The starting design is a 63-residue minibinder that rests its strands and adjoining loops against RsmD, a 16S rRNA guanine methyltransferase from the Rhizobium/Agrobacterium group.

Target sequence: MRIVGGEFRGRSLAAPKSNTIRPTIDRTRESLFNILSHAYPESLDGTRILDVFAGTGAVGLEALSRGCRVALFVENGVEGRGLLWENIDALGLHGRARILRRDATKLGSVNNIEPFDVLFADPPYAQGQGEKAFVAAHLGGWLVPGALAILEERADVLVTVDPAFKLLESRTFGDSIMHFYRYEP

Starting design: MESTSKMITDKNGNKFLRYTDEDGDSYALGKVDENGKVTPTPFYDPDDPEHVAALEAFIKAVQ

The predicted pose of the binder on its target:
Amino acid sequence: MRIVGGEFRGRSLAAPKSNTIRPTIDRTRESLFNILSHAYPESLDGTRILDVFAGTGAVGLEALSRGCRVALFVENGVEGRGLLWENIDALGLHGRARILRRDATKLGSVNNIEPFDVLFADPPYAQGQGEKAFVAAHLGGWLVPGALAILEERADVLVTVDPAFKLLESRTFGDSIMHFYRYEP
Amino acid sequence: MESTSKMITDKNGNKFLRYTDEDGDSYALGKVDENGKVTPTPFYDPDDPEHVAALEAFIKAVQ
């Protein structure tokens, strides 16, 4: 698993043993960022990204490589946070990346944290956690009005998110689908 | 739990002030640039007295 483009192109990312080589994951991430750079270029230039269910942080780290200014990674799991920290350390990103140990479905108030321009959510498939994370981000004030929100889900799962998120488009990648929303609270 | 701070050095030798708040969340408040000057990160809040104190102590320690 590696960064596909931008400042850190070709840099390896630490991954779980069962996930050390993911050509399909790299290809899906490449496709996502091709869409972002073509259709939503403002989402990458100097922006703040909230990466919930972050895992190893592959999406948020790619965003930083592609021009995002800061990323906040929400990851509740010990293994995922450890891998994420290792990747941040190896890429020299402690000044642009922050890890928040929290359940993405129960974010709470944003408090003193500046809200984000982009939300990315890649929850476990078919468990409704992406919809709950969108509600939590909305109610907690985590997103600026006009933010781009992206939800990855298994392609055969119907998704209905909080009405504050207006569907822009959906793109299928093999067995997965990404839904793109405009945050209009 | 009380907040803490310490200098960390990443795998590339870059030095940061790692701040851990009272909730146990950690993030960098400052970075030492190529000239040895401390600069704040985007996570530094100049209106937070604990951030200010931590960064000022780090500046003094790096000099």

All structures and effects on binding described here are computational predictions, not measurements.

Binder residues Ile8, Phe16 and Ala28 gather around target His94, while Phe16 and Thr41 lie against target Gly95. The binder's Asp10, Lys11 and Asn12 meet the end of a target helix at Asp89 and Ala90. Binder Pro42 and Phe43 cover target Val70, with Phe43 also lying along target Arg96 to Arg98. Binder Tyr27 rests on target Arg98, and binder Asp25 forms a salt bridge with target Arg102. Each mutant is compared with the parent sequence, the best design so far.

## Mutant 1: F43Y

Bearing the F43Y mutation, the binder is predicted to bind less strongly. This loop residue gains a hydrogen bond to the backbone of target Ala97 but leaves target Val70. The pose shifts, and although polar contacts form elsewhere, binder Ile8 loses target His94 and binder Lys11 loses the target helix. Accommodating the hydroxyl apparently costs more than it returns, and Phe43 stays.

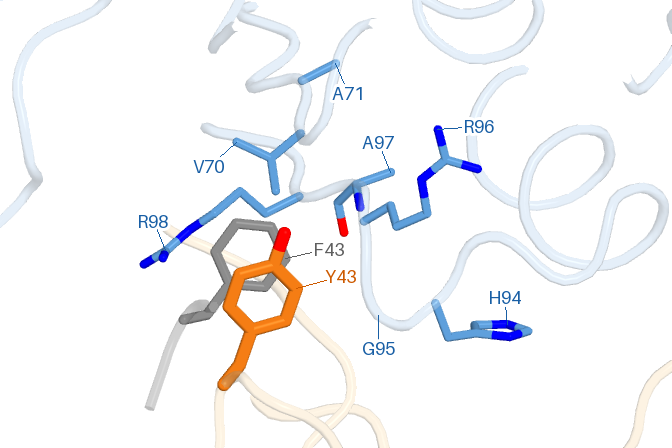
F43Y beside target Val70 and Ala97, with the old side chain gray, the new one orange and target residues blue. Each close-up shows one of several predicted models, with close polar atoms joined by dashes; the text follows the consensus of the predictions, so the two can differ.

## Mutant 2: K11N

For the K11N mutant, predicted binding is far weaker than that of the parent sequence. The loop lysine touches target Ala90 and hydrogen-bonds through its backbone to target Asp89, whereas asparagine merely rests against Asp89. A side-chain change can thus cost a backbone bond, perhaps by altering how the loop sits.

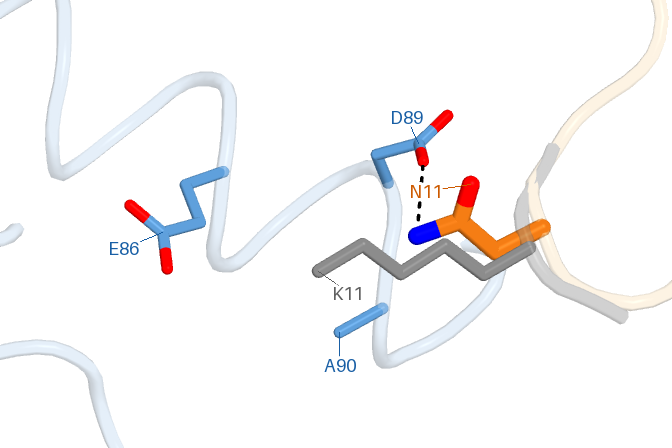
K11N near target Glu86, Asp89 and Ala90.

## Mutant 3: N12Q

With N12Q, the binder is predicted to perform like the parent sequence. Both amides hydrogen-bond to the backbone of target Ala90, so the loop seems able to absorb the extra methylene. With no clear gain, Asn12 is retained.

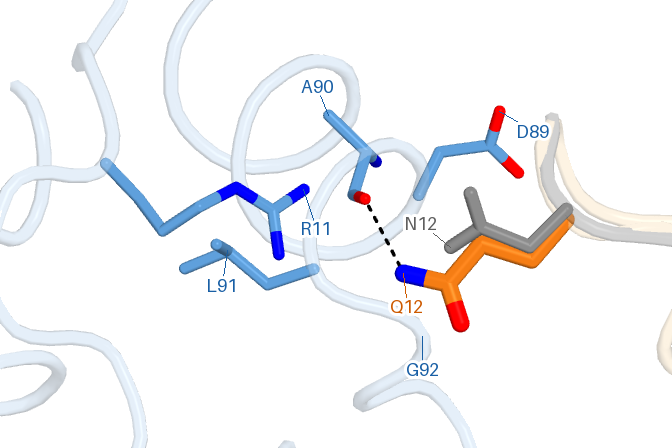
N12Q near target Ala90, Leu91 and Gly92.

## Mutant 4: V32L

Carrying V32L, the binder is expected to bind more strongly. Neither valine nor leucine at this third-strand position makes steady contact with the target, so the contacts do not explain the gain. Leucine may improve packing within the binder. V32L joins the parent sequence.

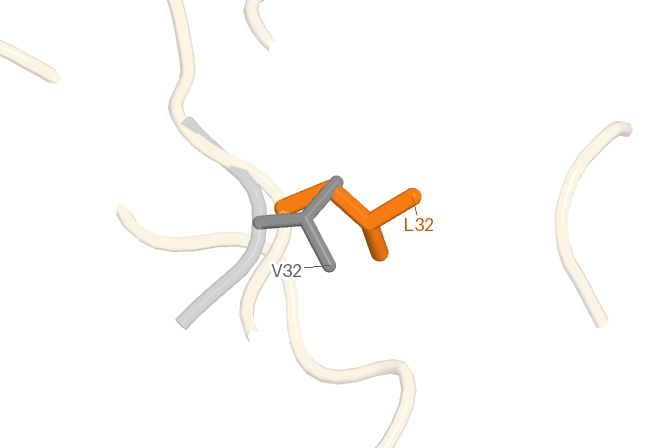
V32L, with no target residue close enough to be drawn.

## Mutant 5: F16Y

The F16Y mutant has computed binding on par with that of the parent sequence. The ring, on the second strand, stays against target His94 and trades contact with target Gly95 for a hydrogen bond to the backbone of target Gly92. The exchange appears even, and Phe16 stays.

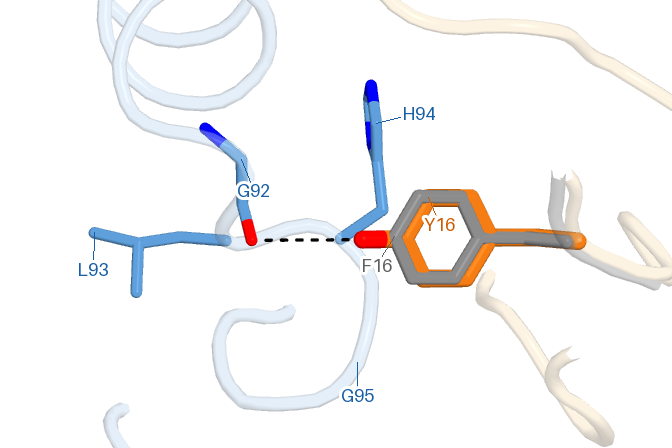
F16Y beside target Gly92, His94 and Gly95.

## Mutant 6: P42E

With P42E, the binder is predicted to underperform the parent sequence. Glutamate in this loop keeps contact with target Val70 and adds a salt bridge to target Arg69. Elsewhere, binder Arg18 reaches target Trp85, but binder Phe16 loses target Gly95. Proline's restraint on the backbone may be worth more than the charge pair.

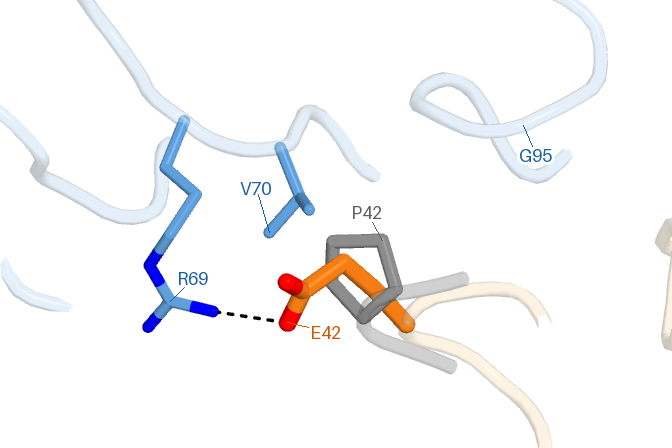
P42E near target Arg69, Val70 and Gly95.

## Mutant 7: N12F

Bearing N12F, the binder is modelled as binding far less strongly. Phenylalanine touches target Gly92 but cannot replace the amide's hydrogen bond to target Ala90. Binder Asp10 and Lys11 lose their hold on target Asp89, and binder Ala28 leaves target His94. A new hydrogen bond from binder Asp25 to the backbone of target Arg101 evidently does not compensate.

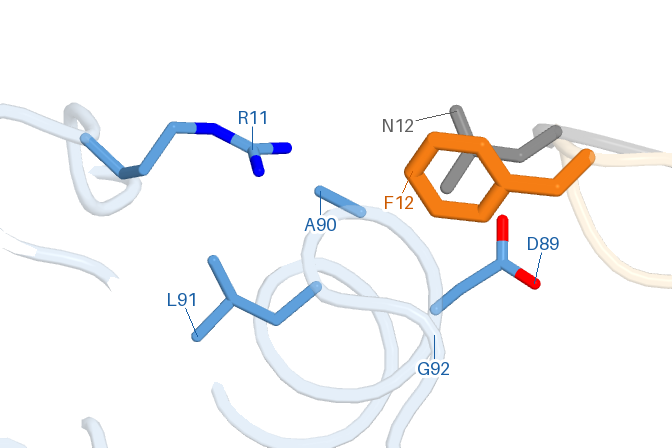
N12F near target Asp89, Ala90 and Gly92.

## Mutant 8: T41S

For T41S, predicted binding is far weaker than that of the parent sequence. The loop threonine sits against target Gly95, which serine only grazes, although binder Arg18 gains contact with target Trp85. Glycine leaves its backbone exposed, and threonine's methyl group probably helps fill the space above it.

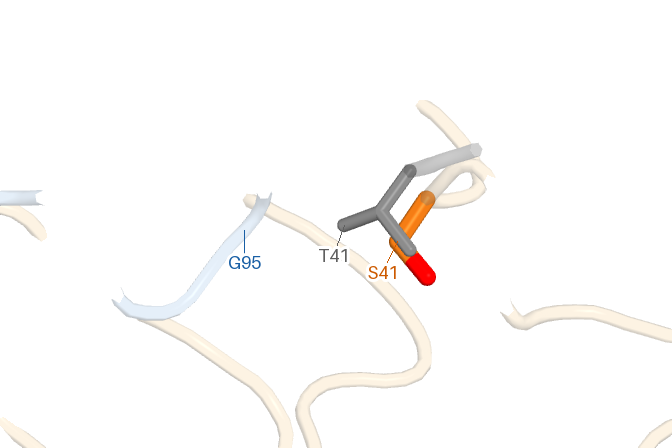
T41S beside target Gly95.

## Mutant 9: N12D

With N12D, computed binding falls far below that of the parent sequence. Aspartate makes no steady target contact, and binder Asp10 and Lys11 again lose their hold on target Asp89. Asparagine and glutamine can donate a side-chain hydrogen bond to a backbone carbonyl, while aspartate and phenylalanine cannot. Together, these variants suggest that a donor to target Ala90 anchors the loop.

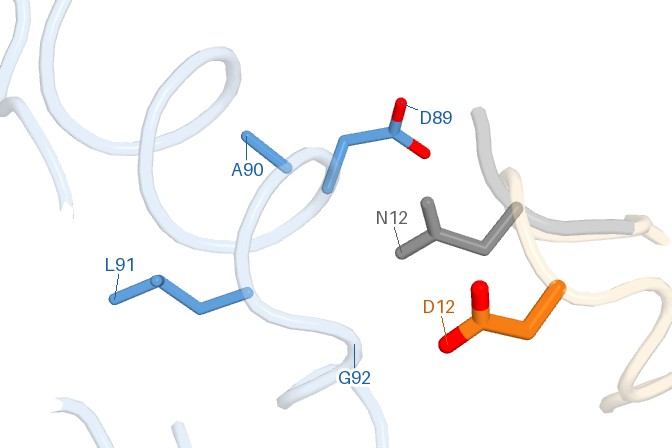
N12D near target Asp89 to Gly92.

## Mutant 10: T39Y

Carrying T39Y, the binder is predicted to bind more strongly. This fourth-strand position has no steady target contact before or after, leaving the cause uncertain. Tyrosine suits strands and might steady the approach to the binder's Thr41 loop. The parent sequence now carries V32L and T39Y.

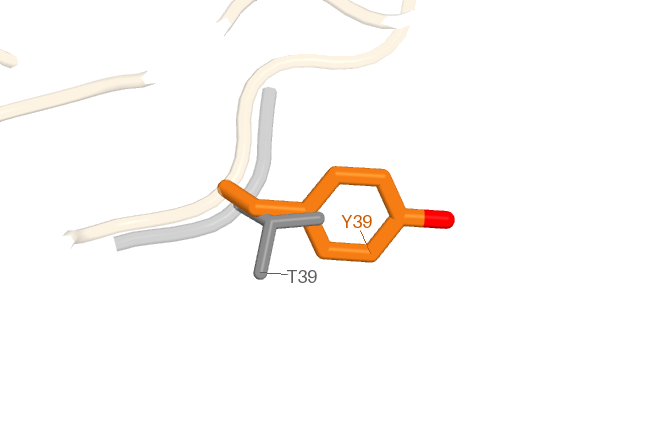
T39Y, with no target residue near enough to appear.

## Mutant 11: D10Q

The D10Q mutant has far weaker predicted binding than the parent sequence. Aspartate on the first strand lies against target Asp89, so removing its charge might seem helpful. However, the mutant cannot be placed reliably on the target, and its contacts are unknown. Aspartate often stabilizes tight turns and may organize the loop that follows.

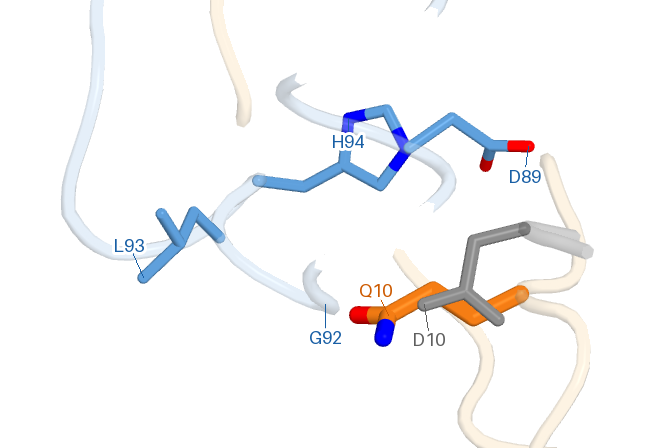
D10Q near target Asp89, Gly92 and His94.

## Mutant 12: F16L

With F16L, the binder is expected to fall far short of the parent sequence. Leucine still reaches target His94 but not Gly95. Binder Asp10 also leaves target Asp89, and binder Lys11 and Asn12 lose their hydrogen bonds to the target helix. Since tyrosine is tolerated here, an aromatic ring seems to support the neighbouring loop.

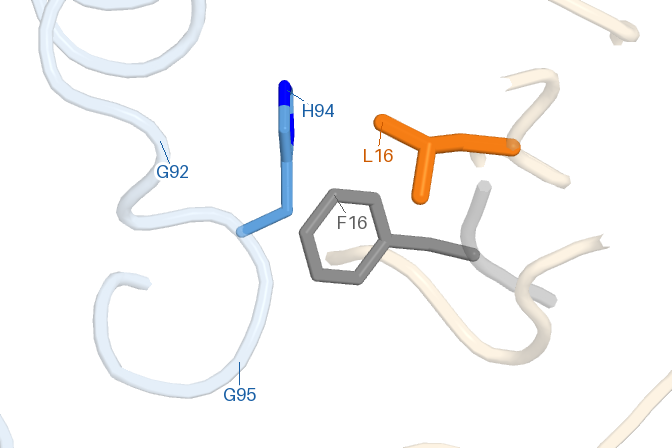
F16L beside target Gly92, His94 and Gly95.

## Mutant 13: P42E

Bearing P42E, this time alongside T39Y, the binder is again predicted to bind less strongly. Proline now touches both Arg69 and Val70 of the target. Glutamate keeps these contacts, adding a salt bridge to Arg69 and a main-chain hydrogen bond with target Gly95, yet binder Phe16 again loses Gly95. Extra polar contacts need not improve the overall fit.

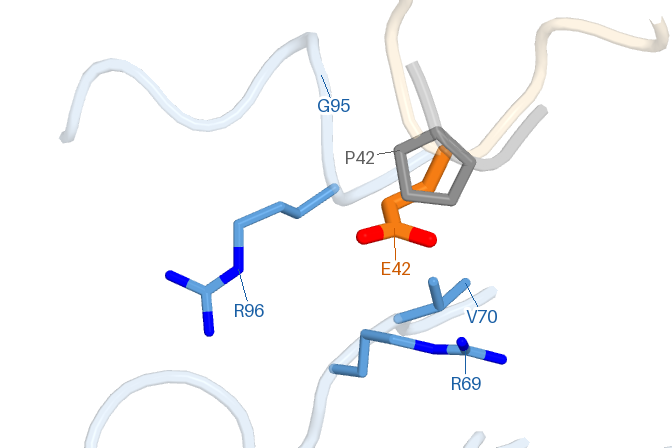
P42E near target Arg69, Val70, Gly95 and Arg96.

## Mutant 14: S26T

For S26T, computed binding is far weaker than that of the parent sequence. Either residue on the third strand only brushes target Arg98 and Ile99, and binder Asp25 even gains a salt bridge to Arg98. These contacts do not account for the loss.

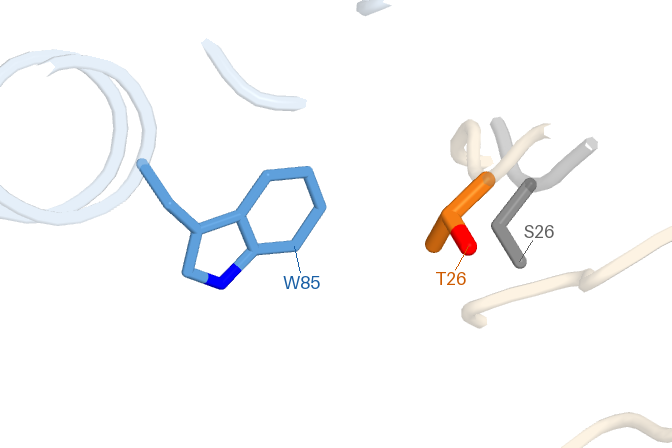
S26T near target Trp85.

## Mutant 15: P42L

With P42L, the binder is predicted to underperform the parent sequence by a wide margin. Leucine keeps target Val70 but loses Arg69. Binder Asp25 switches from target Arg102 to Arg98, and binder Ser26 engages target Trp85 and Ile99. Meanwhile, binder Asn12 and Phe16 lose target Ala90 and Gly95, respectively. That both charged and hydrophobic replacements fare worse suggests that proline's rigidity matters.

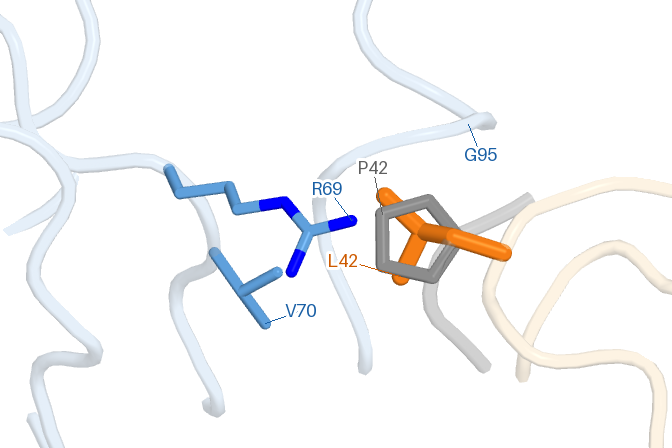
P42L near target Arg69, Val70 and Gly95.

## Mutant 16: Y27K

Carrying Y27K, the binder is expected to bind less strongly. This third-strand residue still lies against target Arg98, but lysine puts a positive charge beside the arginine. Repulsion probably replaces a favourable contact with the aromatic ring, and Tyr27 stays.

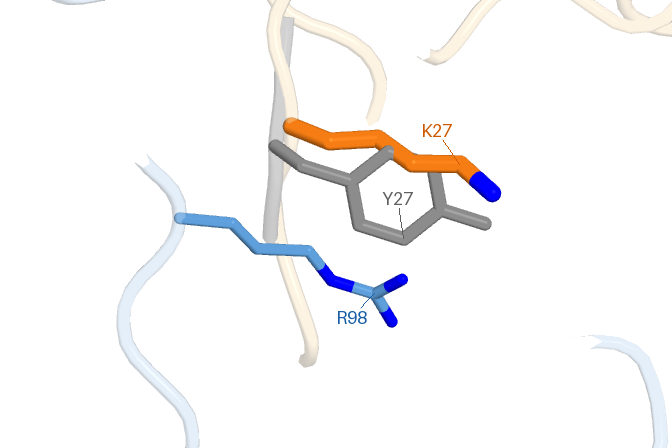
Y27K beside target Arg98.

## What the target wants from a binder

The best design carries V32L and T39Y. It has a confidently modelled interface and is predicted to bind far better than the starting design.

Final design: MESTSKMITDKNGNKFLRYTDEDGDSYALGKLDENGKVYPTPFYDPDDPEHVAALEAFIKAVQ

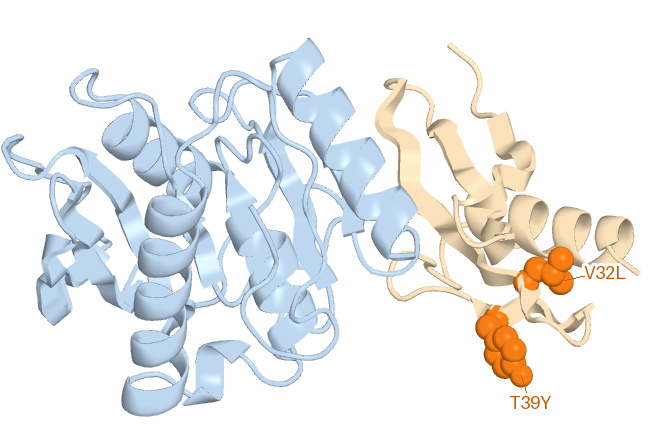
The final complex, with the target pale blue, the binder pale orange and the V32L and T39Y side chains as orange spheres.

The original contacts persist, while binder Lys11 adds a salt bridge to target Glu86, Pro42 reaches target Arg69 and Phe43 reaches target Gly95. Neither retained mutation steadily touches the target, so their benefit is presumably indirect.

The predictions favor an aromatic ring at binder position 16 against target His94, and threonine at 41 over target Gly95. At the target helix, they favor binder Asp10, Lys11 and an amide donor at 12. Along the target strands, they favor binder Pro42 and Phe43 over Val70, and binder Tyr27 against Arg98 with a small serine beside it at 26. They disfavor a positive charge next to target Arg98, smaller side chains at binder positions 16 and 41, and new polar contacts bought at the cost of existing packing. The preferred binder keeps this interface intact, with leucine at 32 and tyrosine at 39 outside it.